The target is a cyclase from Labedella, and the sequence here may be just one domain of the protein. Its binding site spreads across several strands, the loops beside them and part of a helix, mixing nonpolar side chains with arginines.

Target sequence: MTVRLHLETVLPVPPGVAFDLARDLDAHLASMRSSGERIVAGRTGGLIGAGEFVAWRARHLGLPFTLMSRITAFEEGEMFVDEEIAGPFRSLRHEHRFSGHPDGCLMTDHIVFQAPFGPMGRVAERFVLERYMRELIEERNRHLVGAARESRSFLSGTSAQP

Starting design, a 91-residue minibinder: MKIKFFENADEAKEHIRASAKSAEKYLREQVESSDLTPEKKEKVLSKFGDAEESFEKELAELNDDTDEDEYFEVFDKFIEKLIEEIEKAKQ

A model of the two together, with the target as the first chain:
């Protein structure tokens, strides 16, 4: 059974800055400290780029997950895609897009995944997983909004324009 | 909150084995494209084979009465071993 999520978030920074914030592994780790999420292989920090991978370990829904994913599509400042190499899903693809907005950047998340539920397609478990995933991405996106606001305050300058 | 991920042990093993195979294939490609010496690459890939054998034995011991956590833990242990062998070779 395939689950699809689409989220839109306005970040108060230009698209190029939003693009870098979204692929910043250090920012992601800071946002997930309460869940215990950590990197166990691949790129360990900084801005993940084309063809790179990360293996994440965390506990979600009471289960220990290791998710290996890699960047499979990358258009500087405009979009990137990460896809599961190995992990708890039969497939997972997360597309991130960044475009102009009067208030900064419109970031869209399009997530498509298949879980190996037993039995396949149990309605209650599908809704639980779908809601959980939506809440995780919403929390991550709230963190990105916060990081974008701090970036506007700048320790080093005012060169970015919305 | 805990959800049931697999219908039964056979489906769990099928998924965990497929996921492990995908991870190992990718990590073998990373080793082959690395700047390790040919000797170190051969040693790491030989150790991958040993790890795969242990993984299959551990997976075979699981059954319908096994908590789903253990399937994911067998997978995690396999991945950790592969990564450990790569890191040893870099030292």
């Amino acid at each position: 059974m395939t689950v699809r999520l689409h989220l839109e978030t306005v970040l108060p920074v230009p698209p190029g800055v939003a693009f870098d914030l979204a692929r910043d592994l250090d920012a992601h780790l800071a946002s997930m400290r309460s869940s215990g999420e950590r990197i166990v292989a691949g790129r360990t920090g900084g801005l993940i780029g084309a063809g790179e991978f990360v293996a994440w370990r965390a506990r979600h829904l009471g289960l220990p997950f290791t998710l290996m994913s890699r960047i499979t599509a990358f258009e500087e400042g405009e979009m990137f895609v990460d896809e599961e190499i190995a992990g708890p899903f039969r497939s997972l693809r997360h597309e991130h897009r960044f475009s102009g907005h009067p208030d900064g950047c419109l970031m869209t998340d399009h997530i498509v995944f298949q879980a190996p539920f037993g039995p396949m397609g149990r309605v209650a478990e599908r809704f639980v997983l779908e809601r959980y995933m939506r809440e995780l991405i919403e929390e991550r996106n709230r963190h990105l909004v916060g990081a974008a606001r701090e970036s506007r305050s700048f320790l080093s300058g005012t060169s970015a324009q919305p | 909150m805990k959800i049931k991920f697999f219908e039964n042990a056979d489906e769990a093993k099928e998924h965990i084995r497929a996921s492990a195979k995908s991870a190992e294939k990718y990590l073998r490609e990373q080793v082959e494209s690395s700047d390790l010496t040919p000797e170190k690459k051969e040693k790491v890939l030989s150790k991958f084979g040993d790890a795969e054998e242990s993984f299959e034995k551990e997976l075979a011991e699981l059954n319908d009465d096994t908590d789903e956590d253990e399937y994911f833990e067998v997978f995690d242990k396999f991945i950790e071993k592969l990564i450990e062998e790569i890191e040893k070779a870099k030292q």

The binder meets the site with its N-terminal loop and its first and third helices. All structures and outcomes here are computed, and none has been checked by experiment. Each round mutates the working design, the best so far, which is initially the starting design.

## Round 1: Tyr26His

Tyr26, in the binder's first helix, lies against the target's Phe53, Met68, Arg70 and Ile85. The Tyr26His variant is predicted to perform worse than the working design.

Histidine keeps Ile85 and hydrogen-bonds to Arg70 but leaves Phe53 and Met68, and the binder's Leu27 also loses Met68. In this setting, the smaller ring probably leaves too much nonpolar surface uncovered.

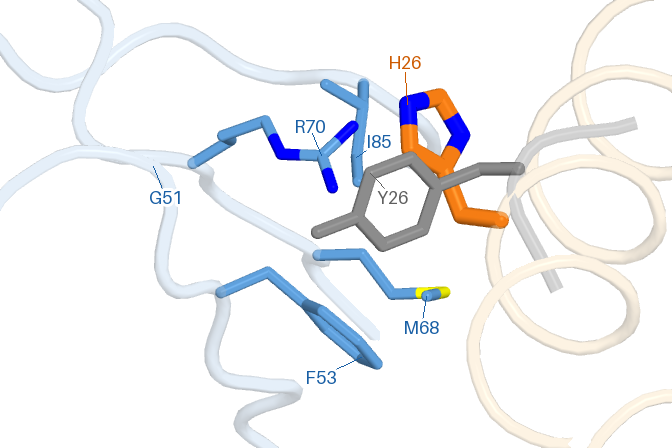
Tyr26His beside the target's Phe53, Met68, Arg70 and Ile85, with the old side chain gray, the new one orange and target residues blue. These views use one predicted model apiece and draw its polar contacts as dashes; only those that persist from model to model count as bonds in the text.

## Round 2: Phe6Arg

Phe6, in the binder's N-terminal loop, rests on the target's Pro116. With Phe6Arg, the modelled binder grips the target far worse.

Arginine touches the target's Phe117 instead, and the binder's His15 loses its hydrogen bond to the target's Pro88 backbone. Aromatic rings stack well on proline, and a flexible, charged chain is probably a poor substitute.

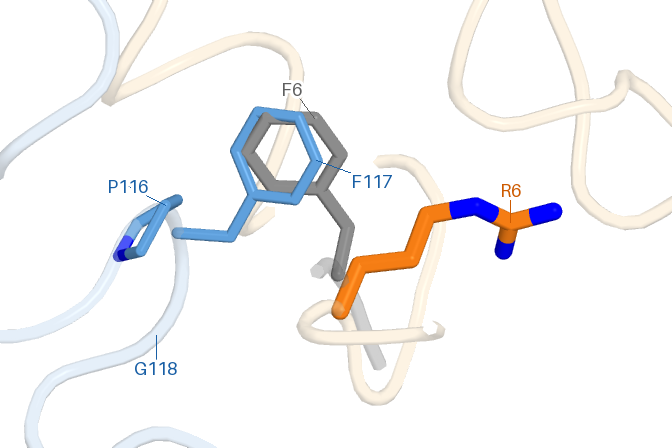
Phe6Arg near the target's Pro116, Phe117 and Gly118.

## Round 3: His15Val/Ser19Asp/Ser22Ile/Tyr26Trp

Along the binder's first helix, His15 hydrogen-bonds to the target backbone at Gly87 and Pro88, Ser19 at Gly87, and Ser22 at Ile85, while Tyr26 covers the patch around Phe53. The combined mutations are predicted to render the binder far less potent than the working design.

No reliable bound arrangement emerges. Valine, isoleucine and charged aspartate cannot donate side-chain hydrogen bonds, which may explain this, though no single mutation can be blamed.

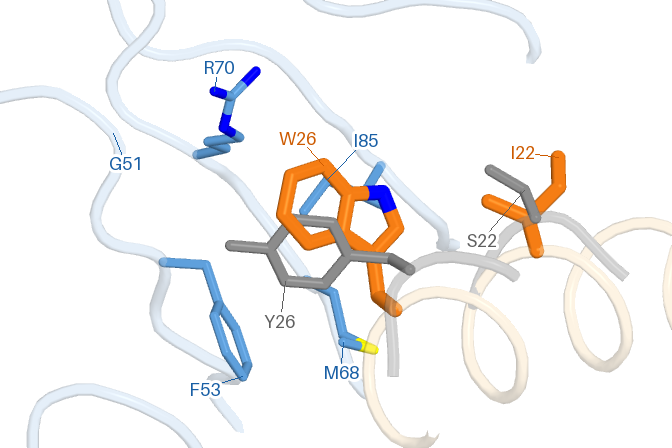
Tyr26Trp and Ser22Ile with the target's Phe53, Met68, Arg70 and Ile85.

## Round 4: Asp69Asn

Asp69, in the binder's third helix, forms a salt bridge with the target's Arg59 and touches Pro64. The binder bearing Asp69Asn is expected to engage the target about as tightly as the working design does.

Asparagine keeps Pro64 but gives up the salt bridge, which apparently contributes little, perhaps because water competes for both charges. Asp69 stays.

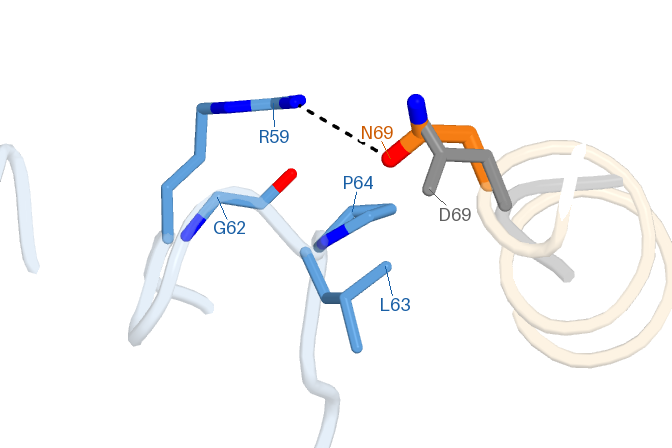
Asp69Asn beside the target's Arg59 and Pro64.

## Round 5: Tyr26His/Gln30Met/Glu32Ala/Asp69Glu

The binder's Tyr26 covers the target's Phe53 patch and Asp69 pairs with Arg59, while Gln30 and Glu32 make no steady contact. Against the target, this variant's predicted performance falls below the working design's.

Met30 reaches the target's Phe53, Glu69 preserves the salt bridge and Ala32 remains uninvolved, but His26 keeps only Ile85. The result resembles Tyr26His alone, suggesting that the accompanying mutations do not make up for it.

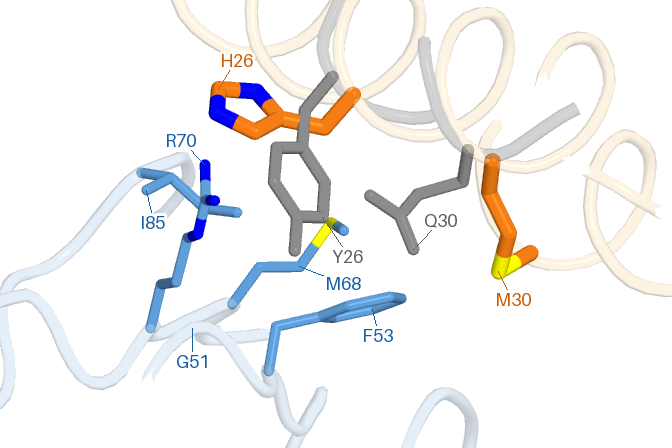
Tyr26His and Gln30Met near the target's Phe53, Met68, Arg70 and Ile85.

## Round 6: Phe5His

Phe5, in the binder's N-terminal loop, sits among the target's Leu63, Phe65, Pro88 and Pro116. With Phe5His, the computed grip is far weaker.

Histidine keeps Leu63 and Pro116 and gains a backbone-to-backbone hydrogen bond with Phe117, but loses Phe65 and Pro88. The binder's His15 also loses its bond to Pro88. A small polar ring seems ill suited to this hydrophobic pocket.

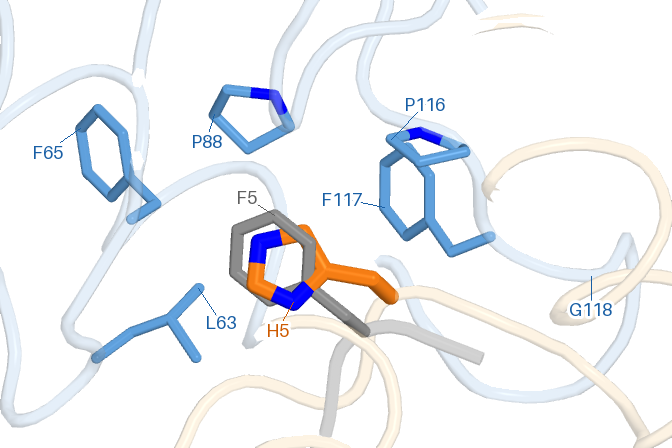
Phe5His among the target's Leu63, Phe65, Pro88, Pro116 and Phe117.

## Round 7: Phe72Met

Phe72, in the binder's third helix, contacts the target's Leu63, Pro64, Phe65 and Pro88. Phe72Met is predicted to make the binder less potent than the working design.

Methionine retains only the prolines, and the bond from the binder's His15 to Pro88 disappears. Although nonpolar, the thin chain probably cannot cover what a flat ring does.

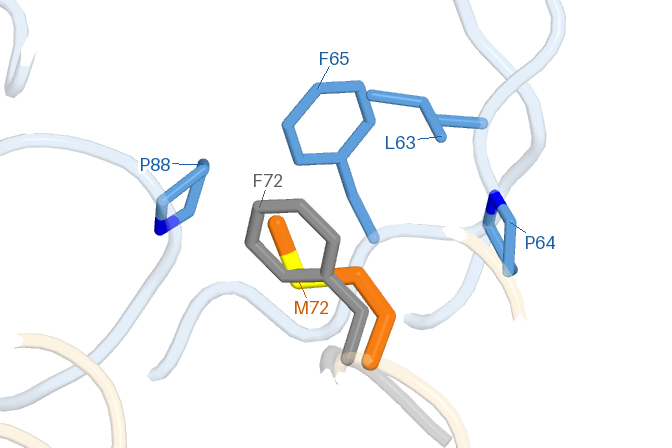
Phe72Met against the target's Leu63, Pro64, Phe65 and Pro88.

## Round 8: Phe5Ile

The binder's Phe5 occupies the pocket lined by the target's Leu63, Phe65, Pro88 and Pro116. The binder bearing Phe5Ile is modelled as engaging the target less tightly than the working design does.

Isoleucine adds a contact with Phe117, and its backbone hydrogen-bonds to Arg122, but like histidine it misses Phe65 and Pro88. Its milder penalty suggests that nonpolar character helps but that reach matters too.

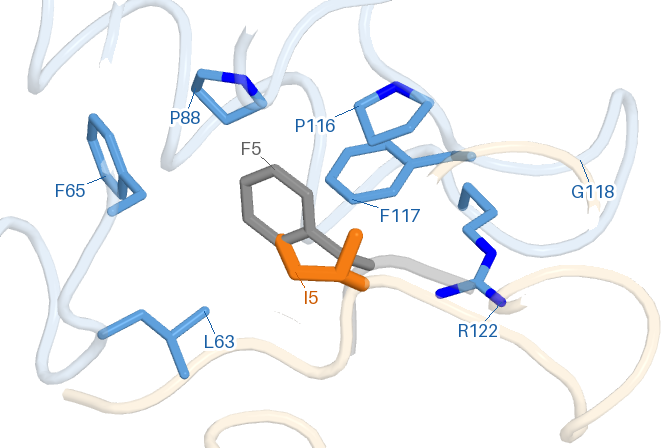
Phe5Ile with the target's Leu63, Phe65, Pro88, Pro116, Phe117 and Arg122.

## Round 9: Asp69Ser

The binder's Asp69 pairs with the target's Arg59 and adjoins Pro64. The Asp69Ser variant is predicted to perform on par with the working design.

Serine, like asparagine, touches Pro64 without a salt bridge, reinforcing the inference that this charge is dispensable. The working design is unchanged.

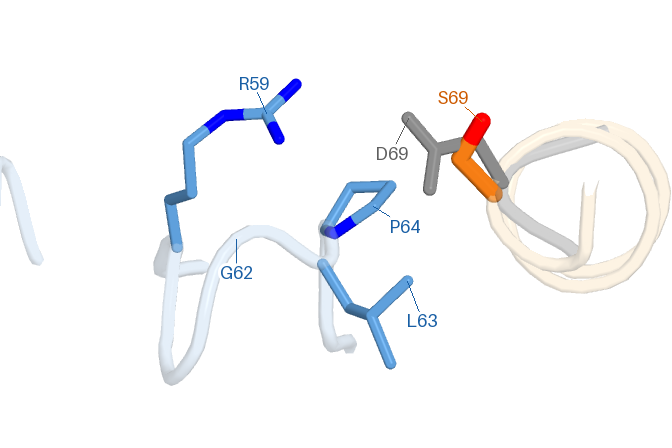
Asp69Ser near the target's Arg59 and Pro64.

## Round 10: Phe72Lys

The binder's Phe72 spans the target's Leu63, Pro64, Phe65 and Pro88. With Phe72Lys, the binder is expected to grip far worse.

Lysine only grazes Leu63 and Pro64, and the binder's His15 again loses its bond to Pro88. Burying a charge on nonpolar surface is costly, which may be why lysine fares worse than methionine.

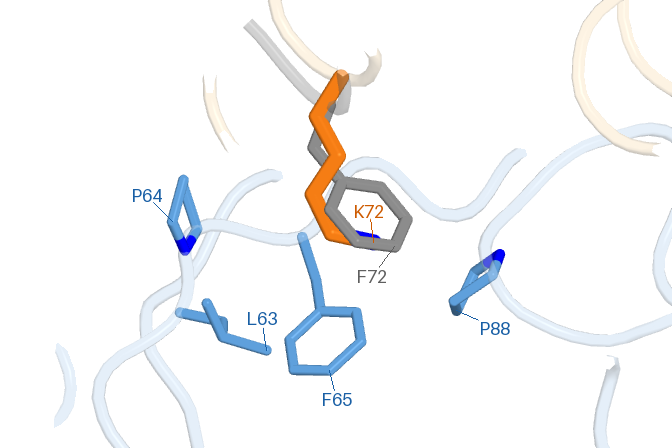
Phe72Lys beside the target's Leu63, Pro64, Phe65 and Pro88.

## Round 11: Lys2Arg/His15Tyr/Phe72Leu/Glu73Gln

The binder's His15 bonds to the target's Gly87 and Pro88 backbone, and Phe72 also meets Pro88. Lys2 merely brushes the target's Leu61 and Leu63, as Glu73 does Pro64. In the prediction, these mutations leave the binder far less potent than the working design.

Tyr15 keeps the Gly87 bond but only touches Pro88, and Leu72 loses Pro88 altogether. Arg2 stays marginal and Gln73 has no steady contact. A looser hold around Pro88 is a plausible cause, though the effects cannot be separated.

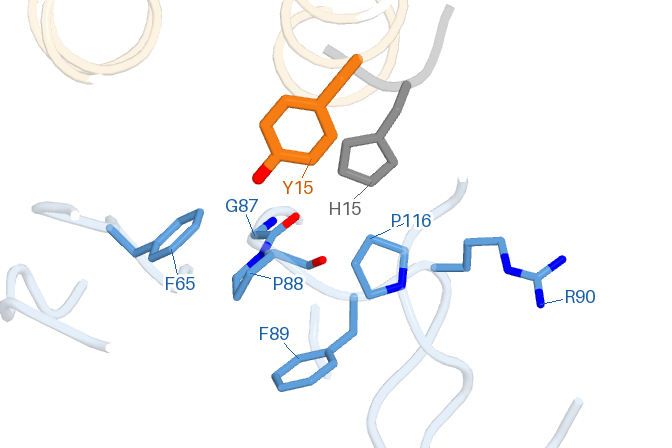
His15Tyr near the target's Gly87, Pro88, Phe89 and Pro116.

## Round 12: Phe5Trp

The binder's Phe5 touches the target's Leu63, Phe65, Pro88 and Pro116. The binder bearing Phe5Trp is predicted to engage the target more tightly than the working design does.

Tryptophan keeps those partners and extends to Phe89, Ala115, Phe117 and Leu129. It also hydrogen-bonds to the Pro88 backbone and, through its own backbone, to Arg122. The larger indole probably fills the pocket more completely while supplying a hydrogen-bond donor that phenylalanine lacks. This variant becomes the working design.

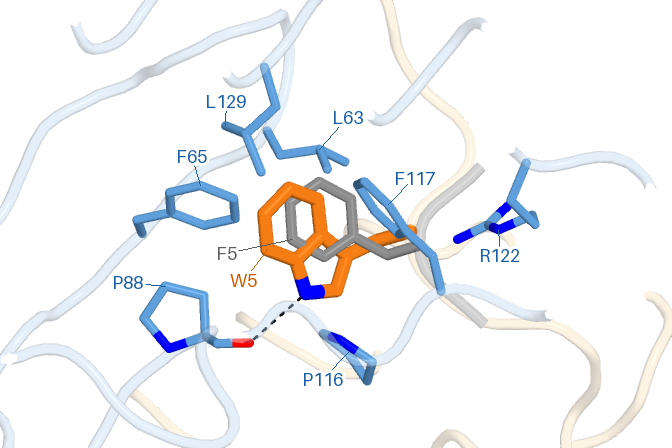
Phe5Trp among the target's Leu63, Phe65, Pro88, Pro116, Phe117 and Leu129.

## Round 13: Phe6Val/His15Asn/Ser22Thr/Asp69Ser

The binder's Phe6 rests on the target's Pro116, His15 and Ser22 bond to its backbone at Gly87, Pro88 and Ile85, and Asp69 pairs with Arg59. This variant's computed performance is far below that of the working design.

Its position on the target cannot be modelled with confidence. Asp69Ser was neutral on its own, so suspicion falls on the others. Asparagine and threonine can still donate hydrogen bonds, but perhaps not with the necessary geometry.

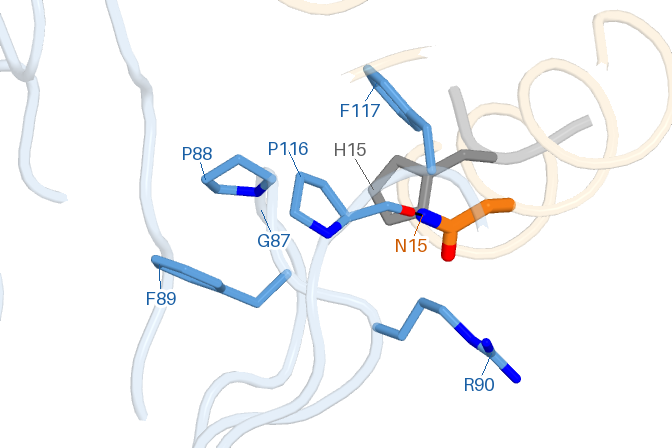
His15Asn with the target's Gly87, Pro88 and Phe89.

## Round 14: Trp5Leu/Glu7Gln/Asp69Ser/Ile79Met

The binder's Trp5 fills the pocket beside the target's Pro88, Glu7 skims Gly118 and Arg122, Asp69 pairs with Arg59, and Ile79 touches Met68. With these mutations, the predicted grip is far weaker.

Leu5 retains only Leu63, Phe65 and Pro116, without tryptophan's hydrogen bonds. Gln7 has no steady contact, Ser69 drops the salt bridge and Met79 keeps Met68. An underfilled pocket would fit the earlier results at position 5, although Trp5Leu is not tested alone.

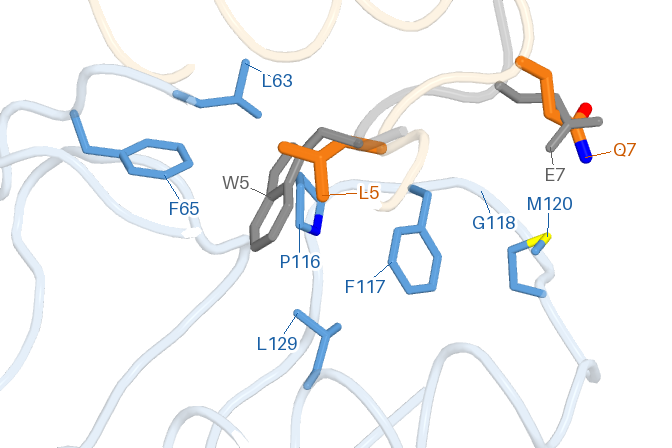
Trp5Leu and Glu7Gln near the target's Leu63, Phe65, Pro116 and Gly118.

## Round 15: Ile3Phe/Leu27Ile/Glu68Asp/Glu80Tyr

The binder's Ile3 touches the target's Leu61 and Glu125, with a backbone hydrogen bond to Leu61. Binder residues Leu27, Glu68 and Glu80 respectively contact Met68, brush Leu63 and form a salt bridge with Arg57. Together the mutations are expected to render the binder less potent than the working design.

Phe3 gains the target's Val128 but loses the backbone bond. Tyr80 trades Arg57 for Val40 and a hydrogen bond to Arg38, while Ile27 and Asp68 keep their predecessors' partners. The lost polar interactions may outweigh the gains.

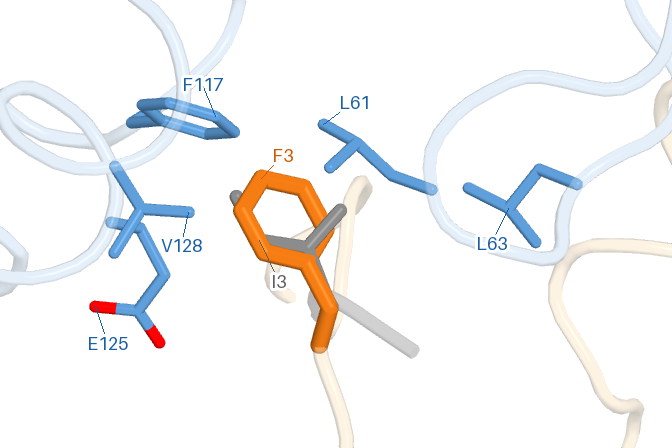
Ile3Phe beside the target's Leu61, Glu125 and Val128.

## Round 16: Phe72Ile

The binder's Phe72 covers the target's Leu63, Pro64, Phe65 and Pro88. The binder bearing Phe72Ile is computed to engage the target less tightly than the working design does.

Isoleucine loses both prolines, and the binder's Trp5 and His15 both lose their bonds to the Pro88 backbone. The phenyl ring may therefore help hold the neighbouring interactions in place.

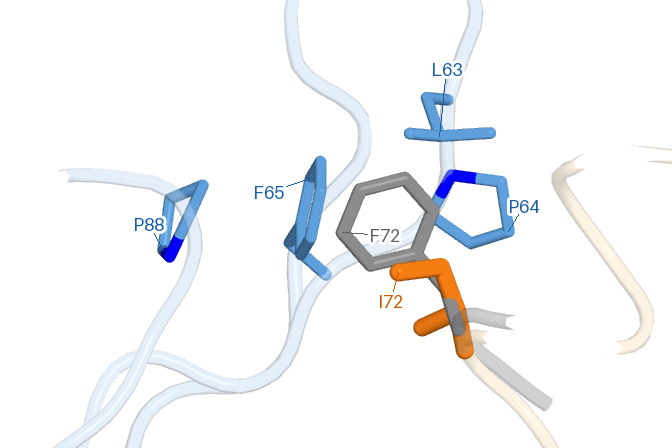
Phe72Ile with the target's Leu63, Pro64, Phe65 and Pro88.

## Round 17: Asp10Lys/Tyr26His/Asp76Asn/Ile83Ala

The binder's Asp10 makes no steady contact, Tyr26 now touches the target's Phe53, Arg70 and Ile85, and Ile83 touches Ala41. Asp76, in the third helix, forms a salt bridge with the target's Arg57 and a hydrogen bond with Thr66. This variant is predicted to outperform the working design.

Asn76 loses the salt bridge but still touches Arg57, keeps the Thr66 bond and adds one to the Pro64 backbone, plausibly through its amide. His26 this time retains tyrosine's partners, Ala83 keeps Ala41, and Lys10 has no steady contact. Elsewhere, the binder's Glu7 and Glu29 gain salt bridges with Arg122 and Arg70, and Leu27 reaches Phe53.

No single mutation can take the credit. Since Tyr26His fared worse alone, its effect either depends on context or is outweighed here. The whole set is carried forward.

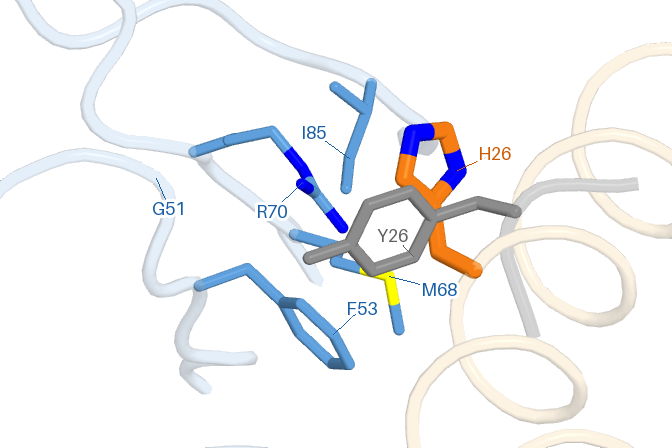
Tyr26His near the target's Phe53, Met68, Arg70 and Ile85.

## What the target wants from a binder

The best design carries Phe5Trp/Asp10Lys/Tyr26His/Asp76Asn/Ile83Ala. It is predicted to bind far better than the starting design, with a confidently modelled interface.

Final design: MKIKWFENAKEAKEHIRASAKSAEKHLREQVESSDLTPEKKEKVLSKFGDAEESFEKELAELNDDTDEDEYFEVFNKFIEKLAEEIEKAKQ

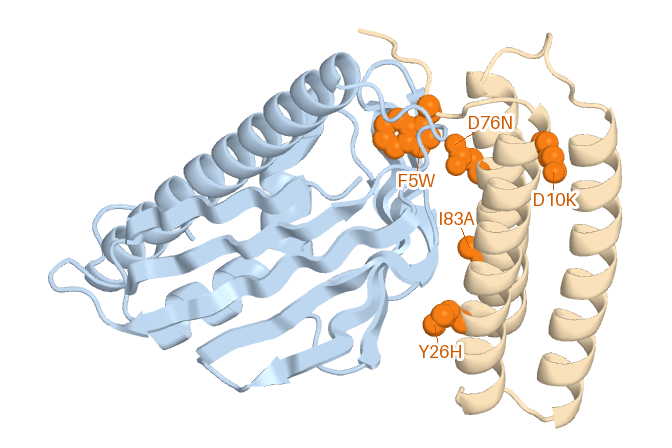
The whole final complex, with the target pale blue, the binder pale orange and side chains that differ from the start as orange spheres.

The predictions favor large aromatics around the target's Pro88 and Pro116: tryptophan at binder position 5 and phenylalanine at 6 and 72. They also favor keeping the binder's His15, Ser19 and Ser22 as hydrogen-bond partners for the target backbone from Ile85 to Pro88, although these were changed only in combinations.

Binder position 26 appears to need a ring that stays against the target's Phe53 and Ile85, which histidine manages only in some contexts. Asparagine at 76 and alanine at 83 fit the best design, without separate evidence for either. Salt bridges to the target's arginines accompany that design, but the one from position 69 seems optional.

The changes to avoid, on these predictions, are smaller side chains at binder positions 5 and 72, a positive charge at 6 or 72, and mutations that disrupt His15's hydrogen bond to the target's Pro88 backbone.